# A nanobody against a putative acetyltransferase from Rhodobacterales

Target sequence: MTPPIEPGAIRPATARDAAPCAAMVNAFIDAAPWHPRVHTAEDVARHYRDTVWTQRQVWVAGDPPHGFVAIDADGCITALYADPPRAGTGTRLITHAKARHTRLRLWTHQPNTAAQAFYAAQGFTELRRTDGDNEESVPDVLLEWTR

Starting nanobody, numbered sequentially like the target: QVQLVESGGGLVQAGGSLRLSCAASGRTDSIFVMGWFRQAPGKEREIVGAIIWSSGKTYYADSVRGRVTISRDYAQNTVYLQMNSLKPEDTAVYYCAAKGLDILSGYSWRDSMKYWGQGTQVTVSS

Co-folded model of the target and the binder:
């Protein structure tokens, strides 16, 4: 019998984590006024069920998860979520990613000032900005961290 | 995991029309957006337009708005670019591109695309 995982413990994701992770993404999209709903909630759930954990390195905090990070083969963070925010979960997840990579990159929206402040505190620096030449039509910024 | 093959390029007179096709194969269930880009000599690769695969919603660059139409064929995993009223400025290599669902990680059309075709030349003579 495996001992219980401590709350907030970081572990590799399994297929059963797909639905809670997708729910965090969908909740963020619905709560962020600058973020249009481009893909349906069902498409997001299907993406997490069918694609994310088979094509990306995914780590979750908790069981059931209350945070996760997904990283593609190029070292790009494709998702980082923590609920509640400001409980240190995001920092633990990014620290876990840094231990496994020499370089991390991500795109985030310019109106998402909380995310930008978080990544700056984690040692990420801005590489470039765009005027919203993307599917959301929202300006974004490319951030990078190197070991 | 995804291969994209463009066809339909060629030489056309100014004012004419041309239809490009892009067939996707492989792990096509991972495609959520398809798009068309072009690169003229000495210029950066730029978006022409894109289609959200599930909804059919389209986006067009201002430089081509009103002159192009993107459509899709679900059964053939194919996206089309219909170009009308062609100008010499439309001369470029046209690329098909596709991406997954990367809501919070990569947002420029060009930088978010994961799969690219090899391109097809379109030449518009004056």
């Amino acid at each position: 019998m495996t001992p219980p995982i401590e709350p907030g413990a970081i572990r590799p994701a399994t297929a059963r984590d797909a639905a809670p992770c997708a729910a965090m993404v969908n909740a963020f999209i619905d709560a962020a006024p600058w973020h249009p709903r481009v893909h349906t909630a069902e498409d997001v759930a299907r993406h997490y069920r069918d694609t994310v954990w088979t094509q990306r390195q995914v780590w979750v905090a908790g069981d059931p998860p209350h945070g996760f990070v997904a990283i593609d083969a190029d070292g790009c963070i494709t998702a980082l979520y923590a609920d509640p925010p400001r409980a240190g979960t995001g920092t633990r997840l990014i620290t876990h990613a840094k231990a496994r990579h020499t370089r991390l990159r991500l795109w985030t929206h310019q109106p998402n000032t909380a995310a930008q402040a978080f990544y700056a505190a984690q040692g990420f620096t801005e590489l470039r900005r765009t005027d919203g030449d993307n599917e959301e039509s929202v300006p974004d910024v490319l951030l990078e961290w190197t070991r | 995991q995804v291969q994209l093959v463009e066809s339909g390029g060629g030489l056309v007179q100014a004012g004419g029309s041309l239809r490009l096709s892009c067939a996707a194969s492989g792990r096509t269930d991972s495609i959520f957006v398809m798009g068309w880009f072009r690169q003229a000599p000495g210029k950066e690769r730029e978006i022409v337009g894109a289609i959200i695969w599930s909804s059919g919603k389209t986006y067009y660059a201002d430089s081509v708005r009103g002159r192009v139409t993107i459509s899709r064929d679900y059964a053939q995993n194919t996206v089309y670019l219909q170009m009308n009223s062609l100008k010499p400025e439309d001369t470029a290599v046209y690329y098909c591109a596709a991406k997954g669902l990367d809501i919070l990680s990569g947002y420029s059309w060009r930088d978010s695309m994961k799969y690219w075709g090899q391109g097809t030349q379109v030449t518009v003579s004056s």

All structures and binding outcomes here come from computational prediction, and none is measured.

## CDR1 and the stem of CDR3

The first candidate carries S30->I + K99->L, and its predicted affinity falls far below the running best, which is the starting design. Binder S30, in CDR1, has no stable contact, while K99, in CDR3, forms a salt bridge with target E135. Leucine cannot pair with that charge, which may explain the drop, but the candidate has no reliable binding pose to inspect.

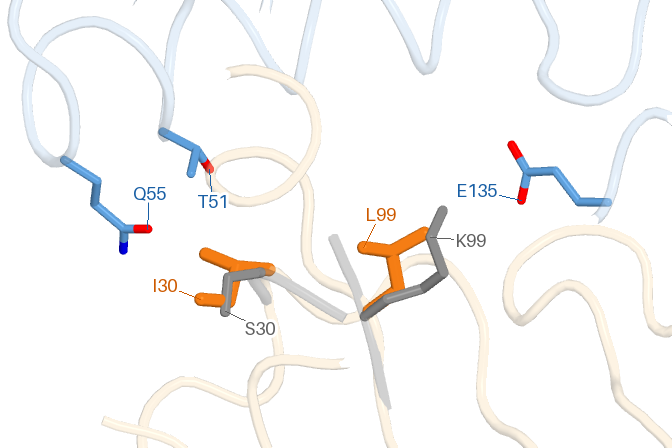
K99->L + S30->I laid onto the earlier pose near target T51, Q55 and E135, with old side chains gray, new ones orange and target residues blue. The close-ups each come from a single predicted structure, whose polar contacts are dashed; only those that persist from model to model count as bonds in the text.

If you make S30->T, predicted binding stays about where it is. Neither serine nor threonine keeps a contact with the target, so the added methyl group appears to have little to act on.

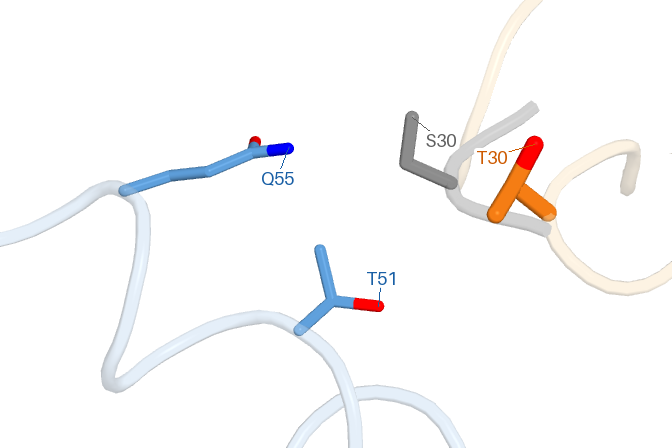
S30->T near target T51 and Q55.

In the F32->Y + D111->G candidate, the modelled hold on the target is far weaker. Binder F32, in CDR1, lies against the target helix bearing D43, R46 and H47. D111, in CDR3, rests on target W107 and pairs with R128, and glycine offers neither the bulk nor the charge for this. With no trustworthy pose, the two edits cannot be separated.

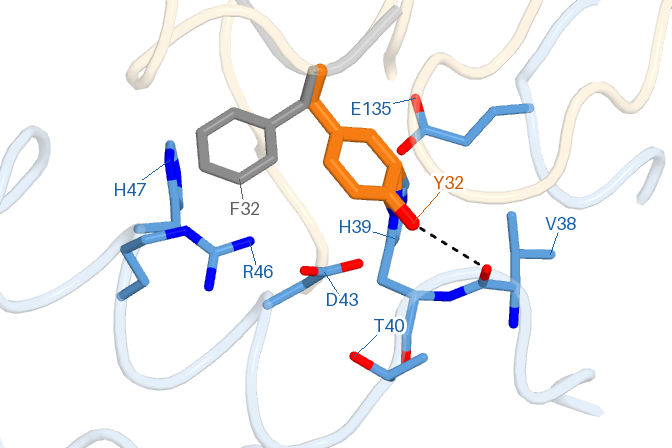
F32->Y among target V38, H39, T40, D43, R46, H47 and E135.

## Contacts from CDR2 and CDR3

On this prediction, I103->M + W109->T would make binding far weaker. Both sites are in CDR3. I103 makes hydrophobic contact with target I29 and V44, while W109 lies along the target's D133, N134 and E135 loop and hydrogen bonds to its backbone. Threonine covers much less surface than tryptophan, and methionine is more flexible than isoleucine. Either could matter, and the pose is unresolved.

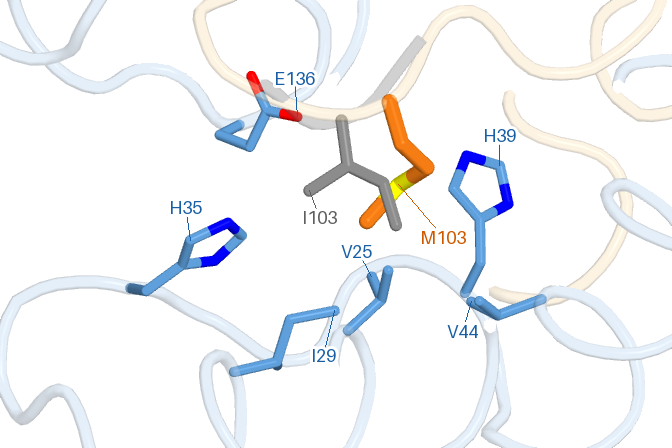
I103->M near target V25, I29, H35, H39, V44 and E136.

The next entry, I52->V + D111->I, is a large predicted regression from the running best. Binder I52, in CDR2, nestles against target V38 and H39, and valine shortens its reach. Isoleucine at 111 removes the charge that pairs with target R128. No dependable pose shows which loss matters more.

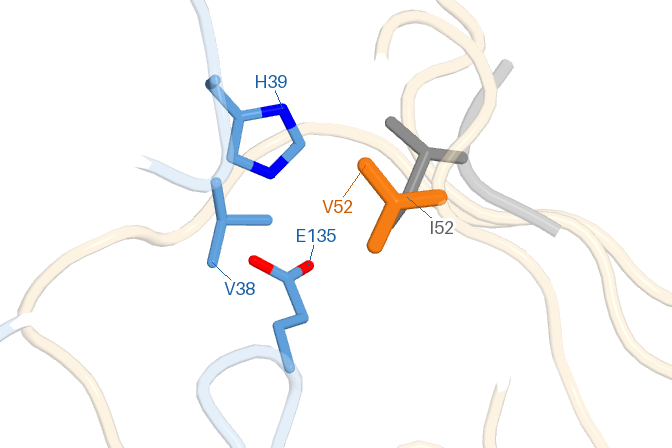
I52->V beside target V38, H39 and E135.

With D102->E + D111->L, computed affinity drops far below the running best, again without a clear pose. Binder D102, in CDR3, only grazes target R56, and glutamate keeps its charge. Glycine, isoleucine and leucine at 111 have now all accompanied large losses. That suggests the aspartate matters, although it is never changed alone.

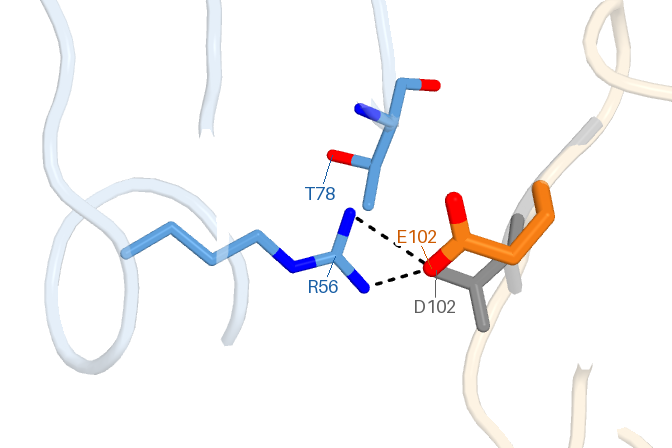
D102->E near target R56 and T78.

Make S54->F + D102->E, and predicted binding goes down. The hydroxyl of binder S54, in CDR2, can hydrogen bond to target D43, whereas phenylalanine would bring a bulky nonpolar ring to that carboxylate. The pose is uncertain, and because D102->E appears in both this loss and the previous one, it remains a suspect too.

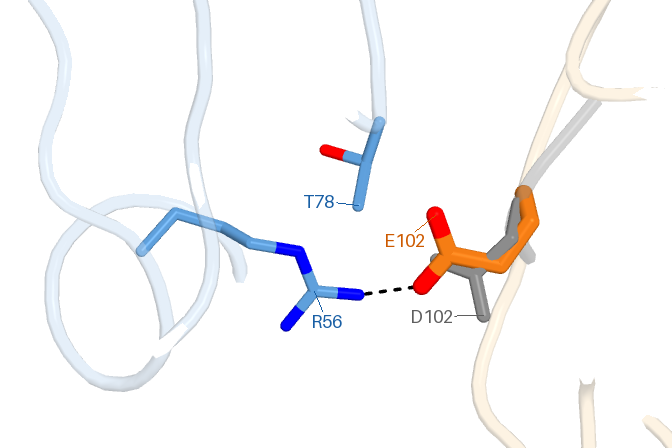
D102->E with target R56 and T78.

The Y59->M + K99->R candidate has a far weaker predicted grip and no settled pose. Binder Y59, in CDR2, just brushes target V38 and E135. Arginine preserves the charge that K99 presents to E135, so charge alone cannot explain both losses involving position 99. Lysine's shape may matter, or the accompanying edits may be responsible.

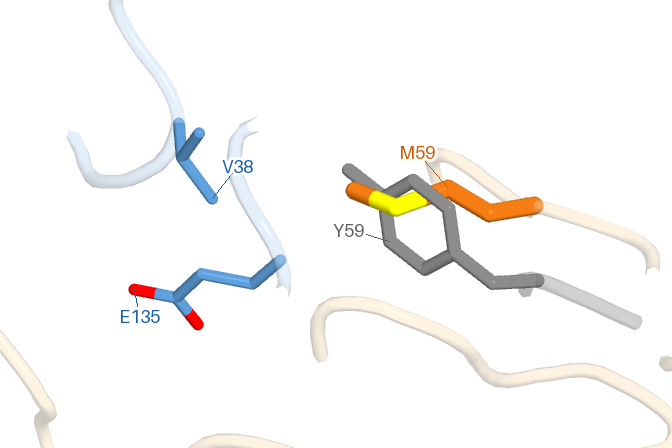
Y59->M near target V38 and E135.

## The middle of CDR3 and the strand at target W107

By the prediction, S105->D + Y107->R would leave binding about the same. Binder Y107 leans on target W107. Arginine keeps that contact and adds a salt bridge to target D72, but also approaches the positive R56. Like the serine before it, binder D105 only skims W107, now along with T78 and T108. Binder K114 gains a hydrogen bond to target Q55. Gains and costs may cancel, and the edits are dropped.

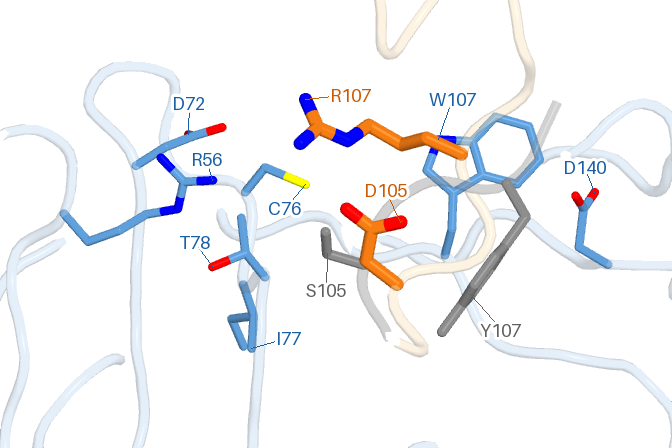
Y107->R + S105->D among target R56, D72, C76, I77, T78, W107 and D140.

The entry F32->Y + S105->F shows little predicted change from the running best. Binder Y32 keeps the ring's contacts and adds hydrogen bonds to target R46 and the H47 backbone. F105 settles against target H109 and E136, and the binder's G106 backbone bonds to target D140. These contacts bring no net gain, so the starting design stays. Tyrosine is tolerated at 32 here, which points toward D111->G as the cause of the earlier loss.

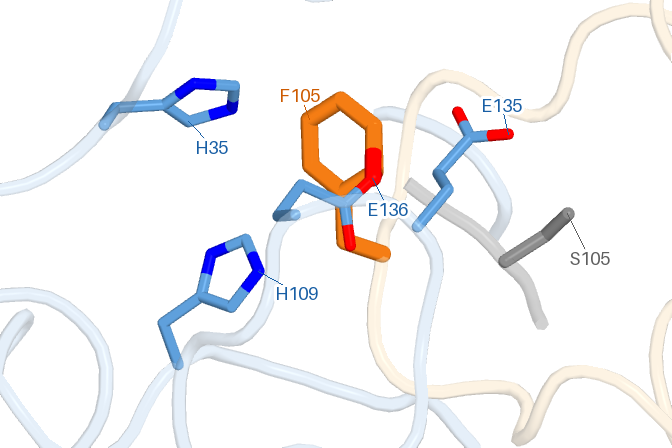
S105->F near target H35, H109, E135 and E136, with the old binder laid onto the new pose.

For S105->G + Y107->R, predicted affinity rises above the running best. Binder R107 again lies on target W107 and pairs with D72, this time without crowding R56. G105 hardly meets W107, and the binder's L101 backbone loses a hydrogen bond to target H47. This candidate differs from the earlier R107 one only at 105, so glycine suits this setting better than aspartate, perhaps by letting the loop bend. Both edits are carried forward.

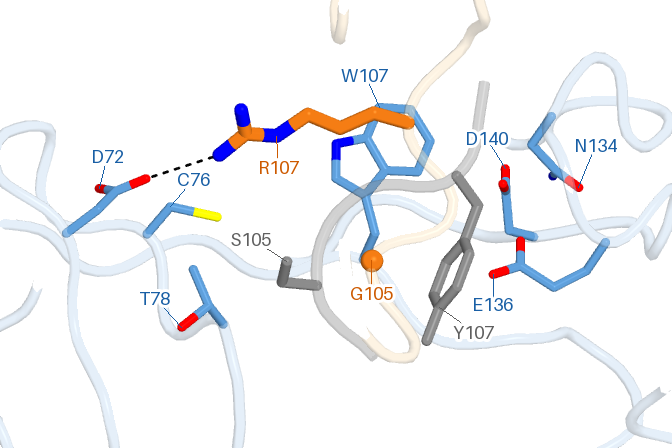
Y107->R + S105->G among target D72, C76, T78, W107, N134, E136 and D140.

If you add S112->T, expected binding stays roughly put. Neither residue at this CDR3 position holds a contact with the target. The hydrogen bond from binder L101 to target H47 returns without a clear benefit, and the edit is left behind.

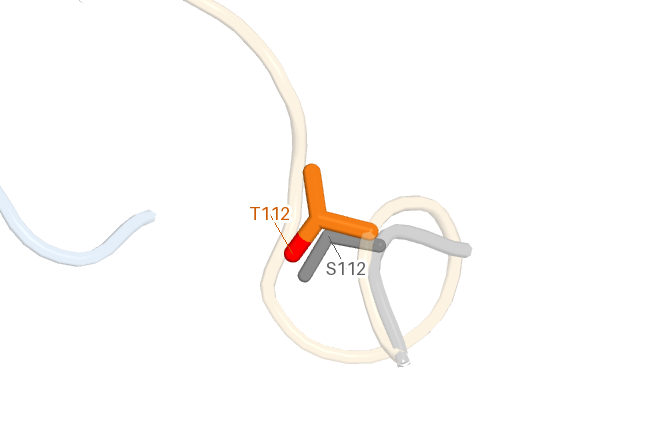
S112->T, with no target residue close enough to draw.

## Around target residues 133 to 136 and the nearby helices

In the L104->G candidate, the modelled hold is stronger. Binder L104 sits against target F28, H35 and Y81. Glycine gives up that hydrophobic contact and forms a backbone hydrogen bond to target E136. The binder's R107 backbone also bonds to target N134, and I103 regains contact with target I29. Removing the side chain probably lets CDR3 fit more closely along the target loop. This becomes the running best.

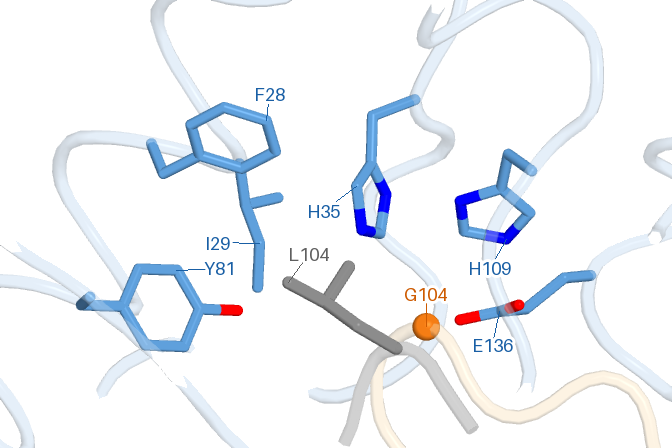
L104->G among target F28, I29, H35, Y81, H109 and E136.

On this prediction, S55->G + G106->T would strengthen binding. Binder position 55, in CDR2, has no lasting contact before or after. G106 lightly touches target W107, T130, N134 and D140, whereas T106 rests against N134 and hydrogen bonds to it through the backbone. The binder's D102 backbone also gains a bond to target E135. The contacts suggest that threonine helps, though an indirect effect of G55 cannot be excluded. Both edits join the running best.

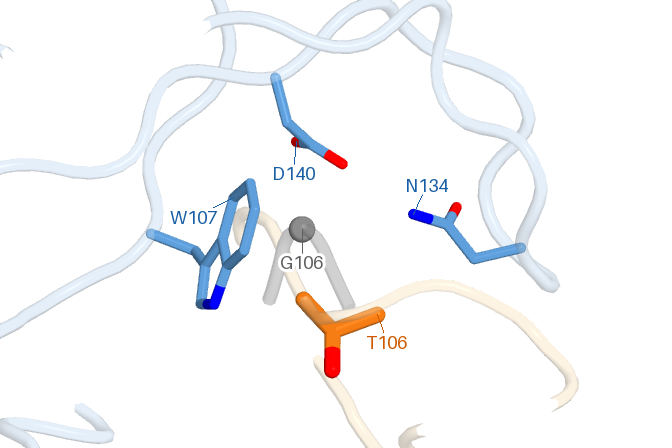
G106->T near target W107, N134 and D140.

The entry D29->Q + I103->Y is a large predicted regression. Binder Q29, in CDR1, keeps the backbone bond to target R46 and removes a like-charge approach to D50. Y103 keeps isoleucine's contacts with target V25, I29 and V44, reaches H35 and H39, and bonds to the H39 backbone. The bond from binder L101 to target H47 reappears, but the backbone bonds from D102 to target E135 and from G104 to target E136 vanish. The larger ring may pry CDR3 away from that loop, although neither edit is tested alone.

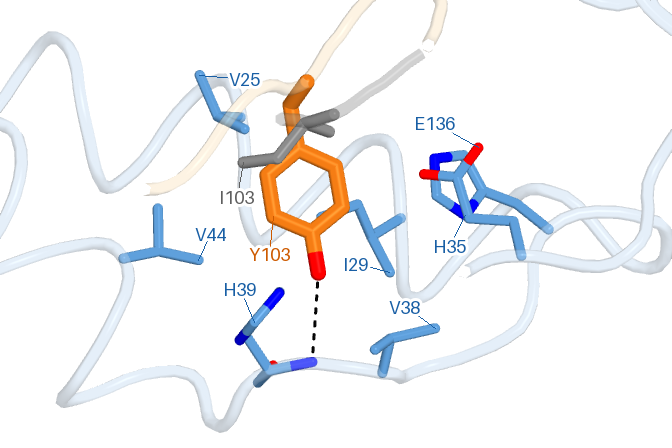
I103->Y among target V25, I29, H35, V38, H39, V44 and E136.

## The whole interface

The best design carries S55->G + L104->G + S105->G + G106->T + Y107->R. It is predicted to bind far better than the start, with a confidently modelled interface.

Final sequence: QVQLVESGGGLVQAGGSLRLSCAASGRTDSIFVMGWFRQAPGKEREIVGAIIWSGGKTYYADSVRGRVTISRDYAQNTVYLQMNSLKPEDTAVYYCAAKGLDIGGTRSWRDSMKYWGQGTQVTVSS

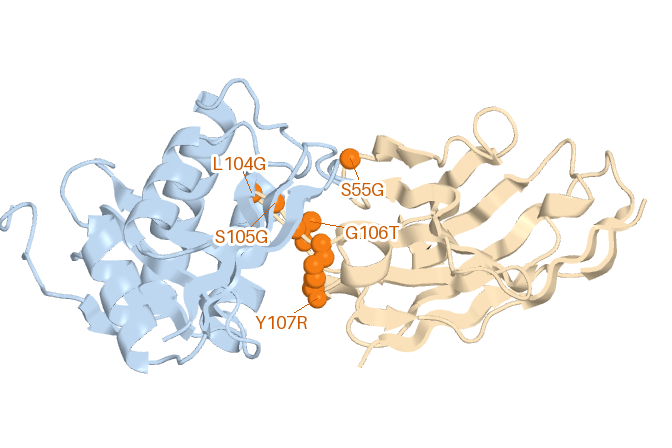
The final complex, with the target pale blue, the binder pale orange and side chains that differ from the start as orange spheres.

The predictions favor a CDR3 whose backbone follows target residues 133 to 136. Binder D102, G104, G105, T106 and W109 all hydrogen bond there through the main chain, and G105 also reaches target H109. This stretch suits glycine at 104 and 105, threonine at 106 and a broad aromatic at 109, with K99 pairing with target E135. Binder R107 rests on target W107, but its salt bridge to D72 is not a steady feature of the final model.

At the target's helices and the adjoining V38 and H39, the predictions favor an aromatic ring at binder 32, aliphatic side chains at 52, 101 and 103, and a small hydrogen bond donor at 54 facing target D43.

They argue against bulk at binder 104 and, less certainly because the edits come in pairs, against large rings at 54 or 103 and replacement of K99, D102, W109 or D111. Extra side-chain contacts alone do not promise stronger predicted binding, especially when CDR3 loses its backbone bonds to the target loop.